# Nanobody design review: a virulence factor domain-containing protein

The target was a virulence factor domain-containing protein from Pseudomonadota, possibly a single domain of it.

Target sequence: MEKVIVCWRDVPAQVIIKHRRKRATVELSERFQKAIDKAAMRAGKADSDAYMEDWCRRSSPHAGVGSLEDIAKNVADSIESDYSDDVLSKMVADVGYRVR

Starting nanobody, numbered sequentially along the chain: QVQLVESGGGLVQVGGSLRLSCVVSGSIFRISPIGWYRQAPGKRREMVADIFLTGTAIYAGSVKGRFTISRDNAKKTSYLQMNNVKPEDTGVYYCRLMYAQSYWGQGTQVTVSS

Co-folded model of the target and the binder:
């Protein structure tokens, strides 16, 4: 099965778990989109087309048990834990990139 | 599935006012940048205004001071208040939701008459 993380630069926004013709999607908490908005303003990417250029998808093979929904939720919970408010604030200051 | 529906277009006299609405429906709830674009016949679609989750709004120079973009997150709706309209404001107005990819509405016609 496939894990897809939808990001703006390095800031994640959405988790997608794909298996065969099925998928499950989990949106990350609102603080991630707020960080993206702030980072985009700092980067001078407030123009709509420039902003859209930095959306990307990061795909990787993934192994998990249970429903696609449970697997997606577990990945999202891990991302929520890994990206504290302090981490997101530093990413905003670094214009959407995670350097350290 | 995301759908955007514009409404409020129509005929308006030069110097008049009109309010456009864009309702977002479907599974995407997150408040992402919402923009308004317009296209006159034979011209390229151009940005009119964008509004971000933080409430920051950006305007095209040609509408600054005359148009106001707003959003009501509870209703998943964006508004474009058009004041002191000019003949060059005539066109089809589209809303755009910018989350991972662009989602577009069907457009609403605005015609400015003298």
């Amino acid at each position: 099965m496939e894990k897809v993380i939808v990001c703006w630069r390095d800031v994640p926004a959405q988790v997608i778990i794909k298996h065969r013709r099925k998928r499950a999607t989990v949106e990350l908490s609102e603080r991630f989109q707020k960080a993206i908005d702030k980072a985009a303003m700092r980067a001078g990417k407030a123009d709509s087309d420039a902003y859209m250029e930095d959306w990307c998808r990061r795909s990787s093979p993934h192994a998990g048990v249970g429903s696609l929904e449970d697997i997606a939720k577990n990945v999202a919970d891990s991302i929520e834990s890994d990206y504290s408010d302090d981490v997101l604030s530093k990413m905003v200051a670094d214009v959407g990139y995670r350097v350290r | 599935q995301v759908q955007l529906v514009e409404s409020g277009g129509g005929l308006v006299q030069v110097g008049g006012s009109l309010r456009l609405s864009c309702v977002v429906s479907g599974s995407i709830f997150r408040i992402s940048p919402i923009g308004w674009y317009r296209q006159a016949p034979g011209k390229r679609r151009e940005m009119v205004a964008d509004i971000f989750l933080t409430g920051t709004a950006i305007y095209a120079g040609s509408v600054k001071g005359r148009f106001t973009i707003s959003r009501d997150n509870a209703k998943k709706t964006s508004y474009l208040q058009m004041n002191n309209v000019k003949p060059e404001d005539t066109g089809v107005y589209y809303c755009r939701l910018m989350y991972a990819q662009s989602y577009w509405g069907q457009g609403t016609q605005v015609t400015v008459s003298s």

All structures and binding changes here were predicted by computation, and none was observed in an experiment.

## CDR3 beside the target's Arg57

Step 1, p.Gln101Asp, was predicted to be harmless but no real gain, so the starting design remained the parent, the best design so far. The binder's Gln101 had only grazed the target's Met52 and Arg57, whereas aspartate formed a salt bridge with Arg57. Why this charge pair brought no benefit was unclear.

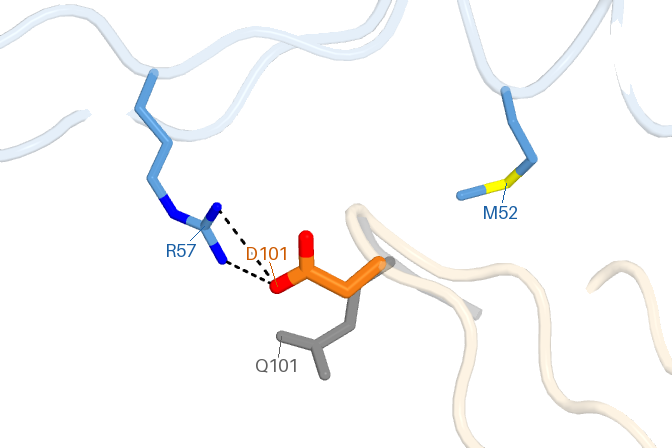
p.Gln101Asp near the target's Met52 and Arg57, with the old side chain gray, the new one orange and target residues blue. Throughout, dashed lines are the polar contacts of just the one model drawn; some don't hold up in repeat predictions, and the text doesn't count them.

In step 2, p.Gln101Phe was inferior by the score and was dropped. The ring found no more purchase on the target's Met52 and Arg57 than glutamine had, suggesting there was no pocket for it to fill. The binder's Tyr99 also traded packing on the target's Glu27 for Gln14.

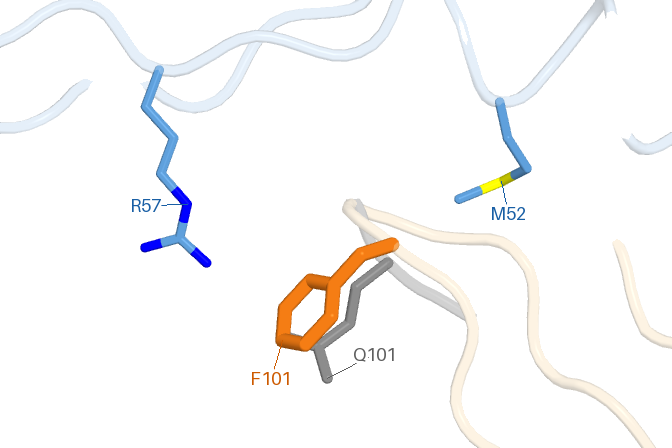
p.Gln101Phe with the target's Met52 and Arg57.

## Across the three loops

Step 3, p.Arg30Trp/p.Asp50Met/p.Leu53Asn/p.Tyr99Thr, came out neutral by the score, leaving the parent in place. In CDR3, Thr99 gave up tyrosine's packing on the target's Ala13, Glu27 and Trp55, along with its hydrogen bonds. The binder's Trp30 made no lasting contact, and Asn53 kept only a backbone hydrogen bond to the target's Asp37. New packing, including Met50 against the target's Ser48 and Tyr51, may have compensated.

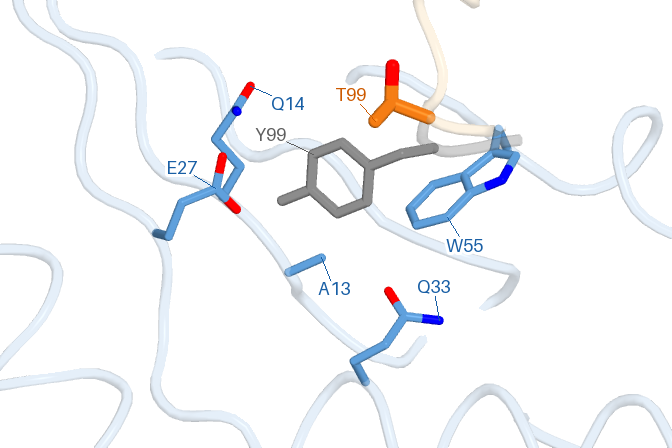
p.Tyr99Thr with the target's Ala13, Glu27 and Trp55.

Step 4, p.Pro33Met/p.Phe52Leu/p.Arg96Tyr/p.Ser102Asp, was predicted to be very harmful and was discarded. The complex could not be modelled reliably, so no single swap could be blamed. In the parent, Pro33 had rested on the target's Tyr51, Phe52 had covered its Asp37, Met41 and Ala46, and Arg96 had paired with its Asp49.

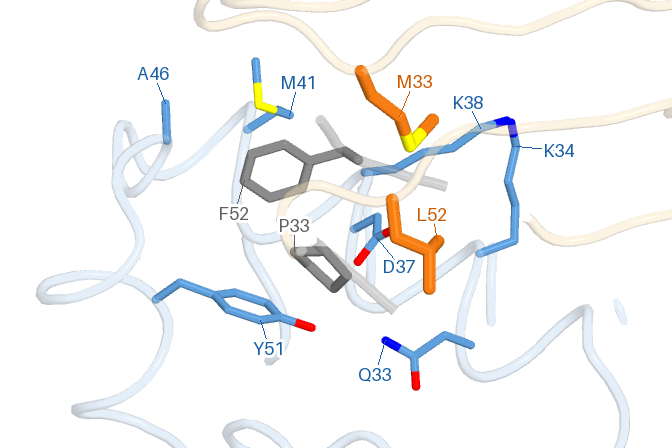
p.Phe52Leu/p.Pro33Met with the target's Asp37, Met41, Ala46 and Tyr51.

With p.Arg30Asn/p.Pro33Ile/p.Met98Ile/p.Tyr99Arg, step 5 was superior by the score and became the parent. Arg99 replaced tyrosine's hydrogen bond to the target's Glu27 with a salt bridge, hydrogen-bonded to Gln33, and held Trp55 through packing and a backbone hydrogen bond. Arginine can suit such a mixed site because a long aliphatic stem carries its charged tip.

The binder's Ile33 stayed on the target's Tyr51, and Ile98 retained methionine's packing on the target's Ser48, Tyr51 and Met52. Asn30 gave up arginine's hydrogen bond to the target backbone, and the binder's Arg96 lost its salt bridge. The gain belonged to the four swaps together.

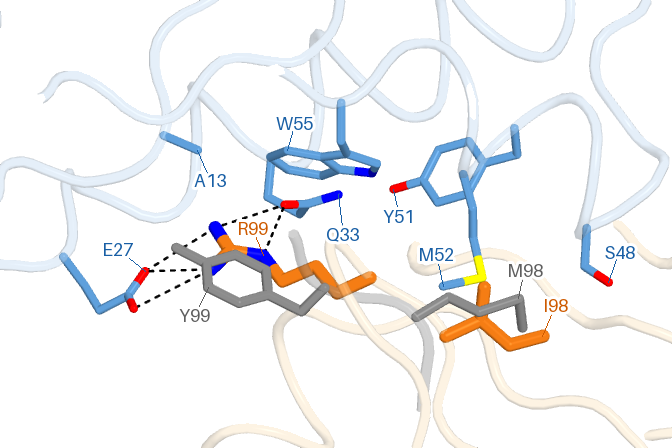
p.Tyr99Arg/p.Met98Ile with the target's Glu27, Gln33, Tyr51, Met52 and Trp55.

## CDR2 along the target's helix

Step 6, p.Leu53Ile/p.Ala100Pro, was predicted to be harmful and was not kept. The binder's Ile53 added packing on the target's Asp37, and Pro100 reached its Val6 as well as Trp55. However, the binder's Arg99 lost both its contacts with Trp55, perhaps because proline constrained the neighboring backbone.

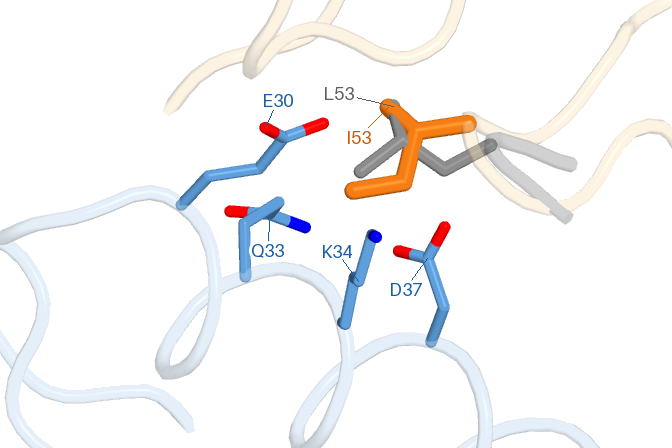
p.Leu53Ile with the target's Gln33, Lys34 and Asp37.

Step 7, p.Phe52Tyr/p.Ala57Ile/p.Ile98Leu/p.Gln101Leu, was far inferior by the score and was rejected. The binder's Tyr52 kept the ring's packing and added a hydrogen bond to the backbone of the target's Ala46. The other swaps left their contacts unchanged, though the binder's Ser102 slipped off the target's Met52. These contacts did not explain so large a decline.

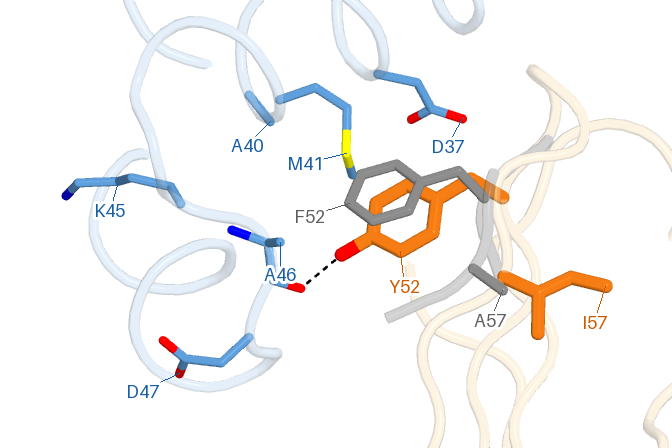
p.Phe52Tyr/p.Ala57Ile with the target's Asp37, Met41 and Ala46.

The pair in step 8, p.Asn30Asp/p.Leu53Tyr, was predicted to be harmful, so the parent stood. The binder's Tyr53 abandoned leucine's packing on the target's Gln33 and Lys34 to pack against and hydrogen-bond with Glu30. The binder's Asp30 made no stable contact, and its charge may have been unwelcome near that same glutamate.

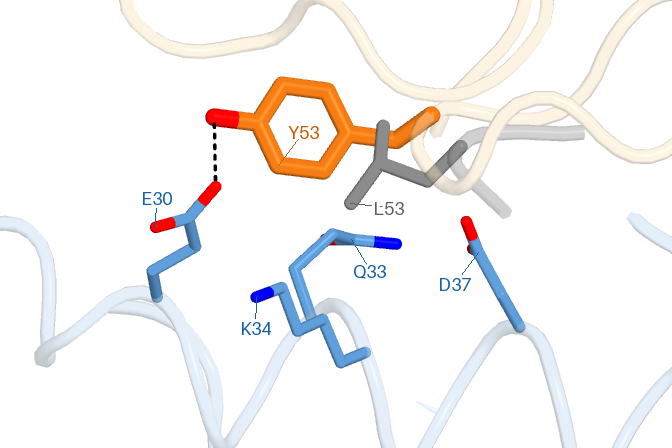
p.Leu53Tyr with the target's Glu30, Gln33, Lys34 and Asp37.

## CDR1 and CDR3 around the target's Glu27 and Arg57

Step 9 returned to p.Gln101Asp, which was predicted to be helpful and was carried forward. A glancing contact with the target's Met52 gave way to the salt bridge with Arg57, and the binder's Asn30 gained hydrogen bonds and packing with the target's Glu27. Since this swap had been neutral in step 1, its value apparently depended on the changes from step 5.

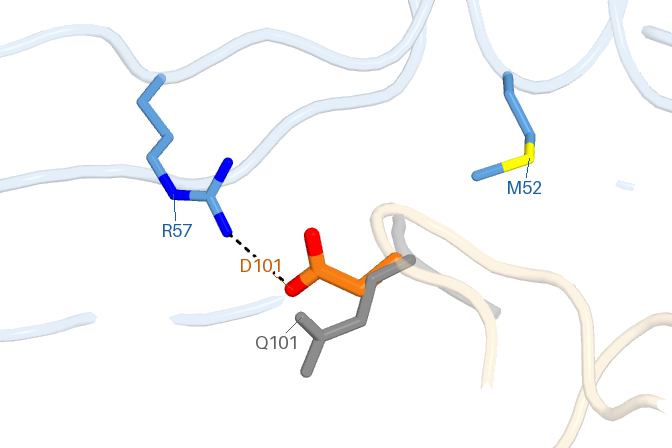
p.Gln101Asp with the target's Met52 and Arg57.

In step 10, p.Ile28Leu was inferior by the score and was set aside. The binder's Ile28 had just brushed the target's Glu27, while leucine made no consistent contact, and the binder's Asn30 also let go of Glu27. Moving the side-chain branch may have altered CDR1's shape, but the contacts gave no firm explanation.

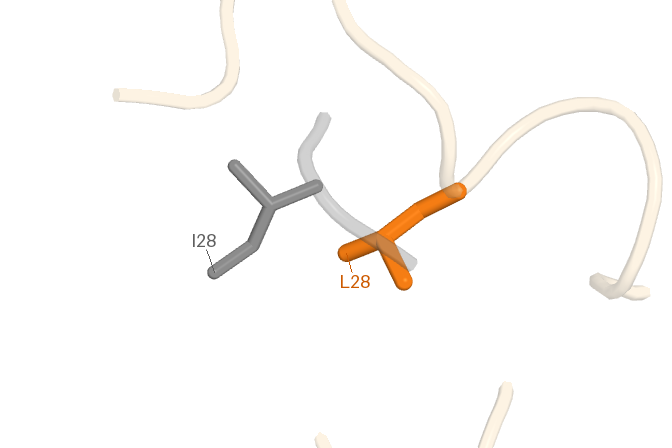
p.Ile28Leu, with the old binder laid onto the new pose and no target residue near enough to draw.

Reversing a charge with p.Asp101Arg in step 11 was predicted to be harmful, and aspartate stayed. The salt bridge to the target's Arg57 vanished, leaving only a faint touch on Met52. A positive side chain was probably a poor neighbor for Arg57.

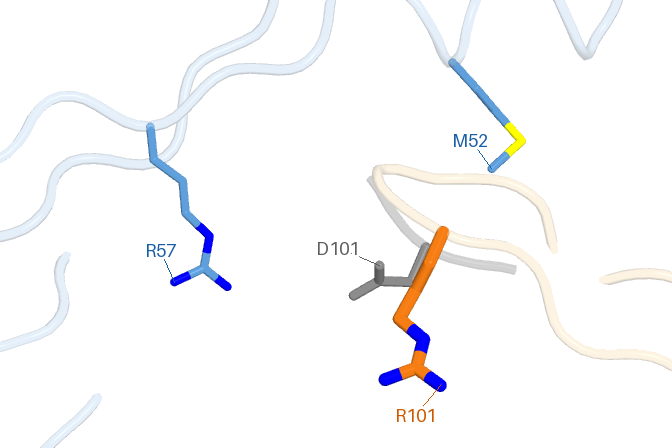
p.Asp101Arg with the target's Met52 and Arg57.

## The target's Ser48, Tyr51 and Trp55

Step 12, p.Ser32Trp/p.Asp50Tyr, was inferior by the score and was dropped. The binder's small Ser32 had hydrogen-bonded to the target's Gln33, Asp37 and Tyr51, and tryptophan replaced none of this. That loss plausibly outweighed the packing and hydrogen bond that the binder's Tyr50 gained with the target's Ser48.

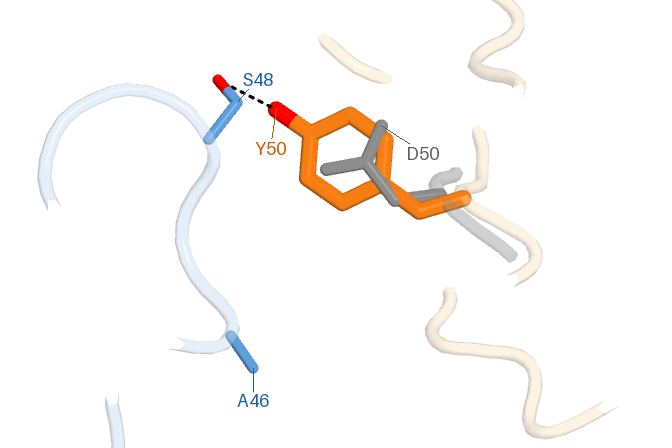
p.Asp50Tyr with the target's Ala46 and Ser48.

The lone swap of step 13, p.Arg99Phe, was predicted to be severely harmful and was rejected. The ring packed broadly on the target's Val6, Ala13, Gln14 and Trp55, but could supply neither the salt bridge to Glu27 nor the hydrogen bond to Gln33. In this parent, those polar contacts seemed worth much more than extra nonpolar surface.

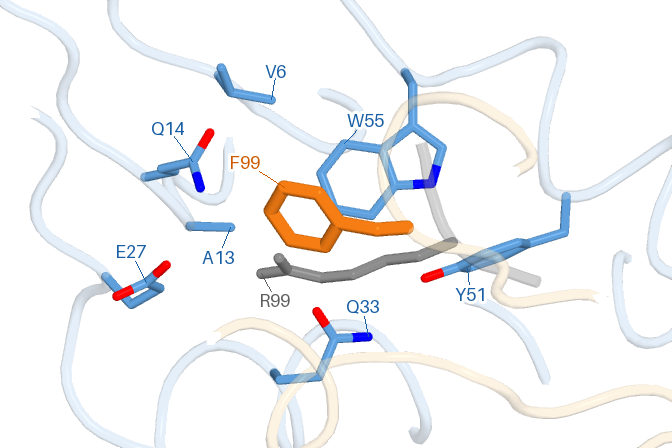
p.Arg99Phe with the target's Val6, Ala13, Gln14, Glu27, Gln33 and Trp55.

By the score, p.Ile33Ser in step 14 was far inferior, and isoleucine was retained. The binder's Ile33 had packed on the target's Tyr51, whereas serine only skimmed Tyr51 and Asp37. It was probably too small and polar to cover the aromatic ring.

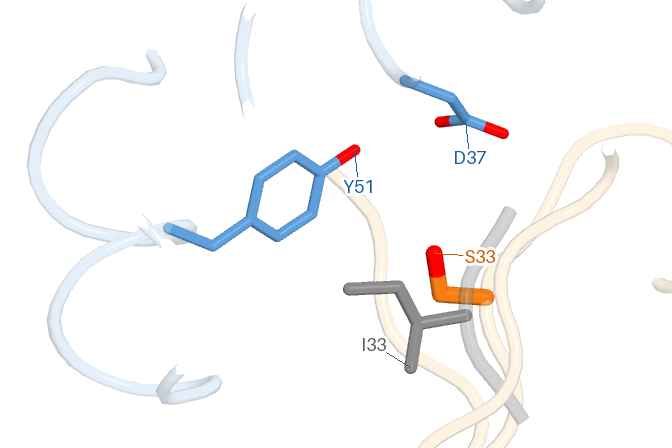
p.Ile33Ser with the target's Asp37 and Tyr51.

## The target's Asp37 and Met41

Step 15, p.Ile34Val/p.Phe52Tyr/p.Leu53Val/p.Asp101Leu, was predicted to be harmful and was not adopted. The binder's Tyr52 lost contact with the target's Ala46, Val53 traded the target's Glu30 and Lys34 for packing on Asp37, and Leu101 could not pair with the target's Arg57. Binder position 34 stayed out of contact. Any of these changes could have contributed.

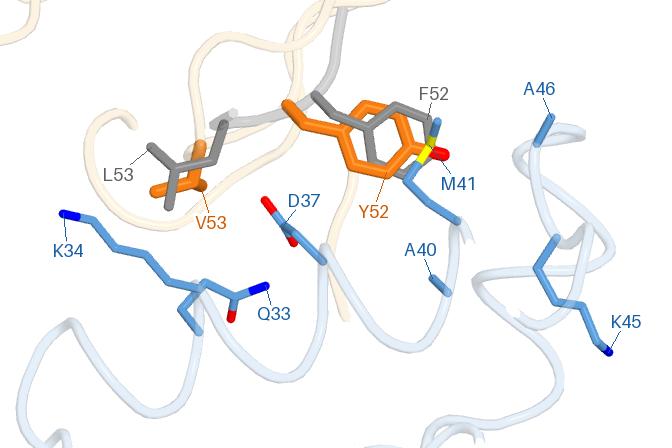
p.Phe52Tyr/p.Leu53Val with the target's Lys34, Asp37, Met41 and Ala46.

In step 16, p.Leu53Thr/p.Thr56Val was superior by the score and became the parent. The binder's Thr53 gave up leucine's packing on the target's Glu30, Gln33 and Lys34 to settle on Asp37, adding packing and a side-chain hydrogen bond to the existing backbone bond. Val56 offered the target's Met41 a fully nonpolar partner, and the binder's Ile58 joined it. Both matches were chemically sensible, but neither swap was tested alone.

The binder's Asn30 lost the target's Glu27, as it had in steps 10 to 15, so that loss was a poor guide to outcome. The binder's Asp101 also no longer paired with the target's Arg57.

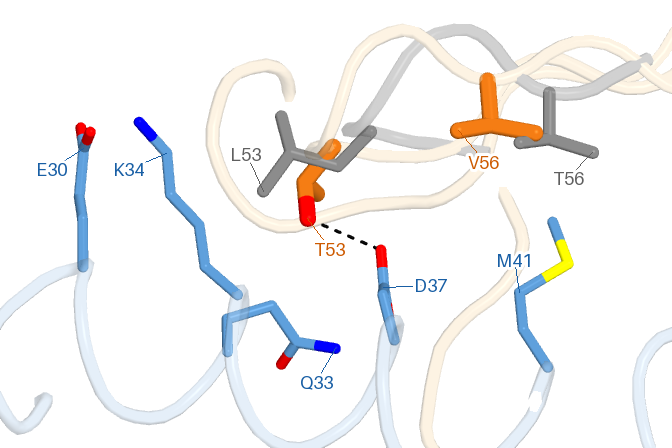
p.Leu53Thr/p.Thr56Val with the target's Gln33, Lys34, Asp37 and Met41.

Step 17, p.Asn30Asp/p.Ile33Phe/p.Thr53Ser/p.Asp101Asn, was predicted to be very harmful and was discarded. The binder's Ser53 kept a side-chain hydrogen bond to the target's Asp37 but lost the backbone bond and packing. Phe33 spread from the target's Tyr51 onto Asp47 and Ser48, while Asp30 and Asn101 contributed little contact. The binder's Thr54 and Ile58 left the target's Lys38 and Met41, suggesting that CDR2 had loosened.

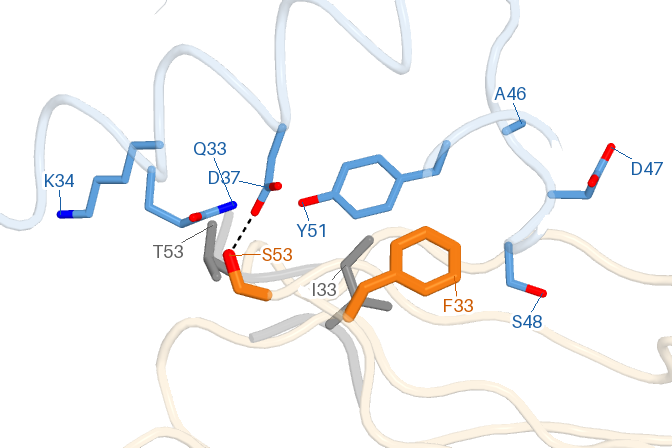
p.Ile33Phe/p.Thr53Ser with the target's Asp37, Asp47, Ser48 and Tyr51.

Step 18, p.Ile33Leu/p.Phe52Tyr/p.Thr53Ile/p.Arg99Asn, was far inferior by the score, and the parent held. The binder shifted on the target: Leu33 still met the target's Tyr51, but Ile98 no longer did, and Tyr52 hydrogen-bonded to the backbone of the target's Lys45. The binder's Ile53 lacked a hydroxyl for the target's Asp37, and Asn99 kept only packing on the target's Trp55. Losing both polar anchors was a plausible cause.

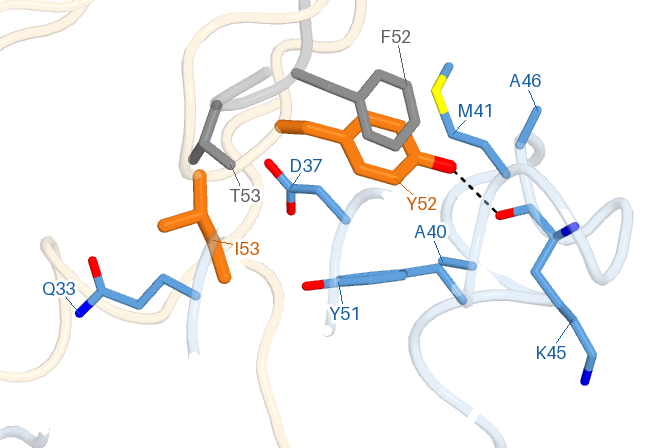
p.Phe52Tyr/p.Thr53Ile with the target's Asp37, Met41, Lys45 and Tyr51.

## What this target wants from a binder

The best design came from step 16 and carried p.Arg30Asn/p.Pro33Ile/p.Leu53Thr/p.Thr56Val/p.Met98Ile/p.Tyr99Arg/p.Gln101Asp. It was far superior to the start by the score, with a confidently modelled interface.

Final sequence: QVQLVESGGGLVQVGGSLRLSCVVSGSIFNISIIGWYRQAPGKRREMVADIFTTGVAIYAGSVKGRFTISRDNAKKTSYLQMNNVKPEDTGVYYCRLIRADSYWGQGTQVTVSS

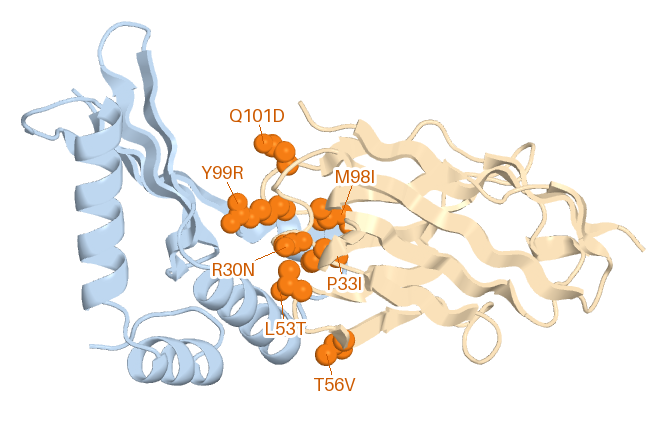
The final complex, with the target pale blue, the binder pale orange and side chains that differ from the start as orange spheres.

The predictions favored arginine at binder position 99, spanning the target's Glu27, Gln33 and Trp55, and a compact nonpolar residue such as isoleucine at 33, against the target's Tyr51. Single swaps supported both. The binder's Ile98 also packed on the target's Tyr51 and Met52, and its framework Tyr37 hydrogen-bonded to the target's Ser48.

In CDR2, the favored combination was threonine at 53 on the target's Asp37, with Phe52, Val56 and Ile58 around the target's Met41. Aspartate was preferred at binder position 101, although its benefit depended on context and its salt bridge did not persist.

The predictions argued against phenylalanine at binder position 99, serine at 33, and phenylalanine or arginine at 101. Tyrosine at 52, aspartate at 30, tryptophan at 32 and proline at 100 appeared only in inferior combinations, making them suspect but unproven. Overall, matching side-chain chemistry to each target patch was favored over simply adding bulk or contacts.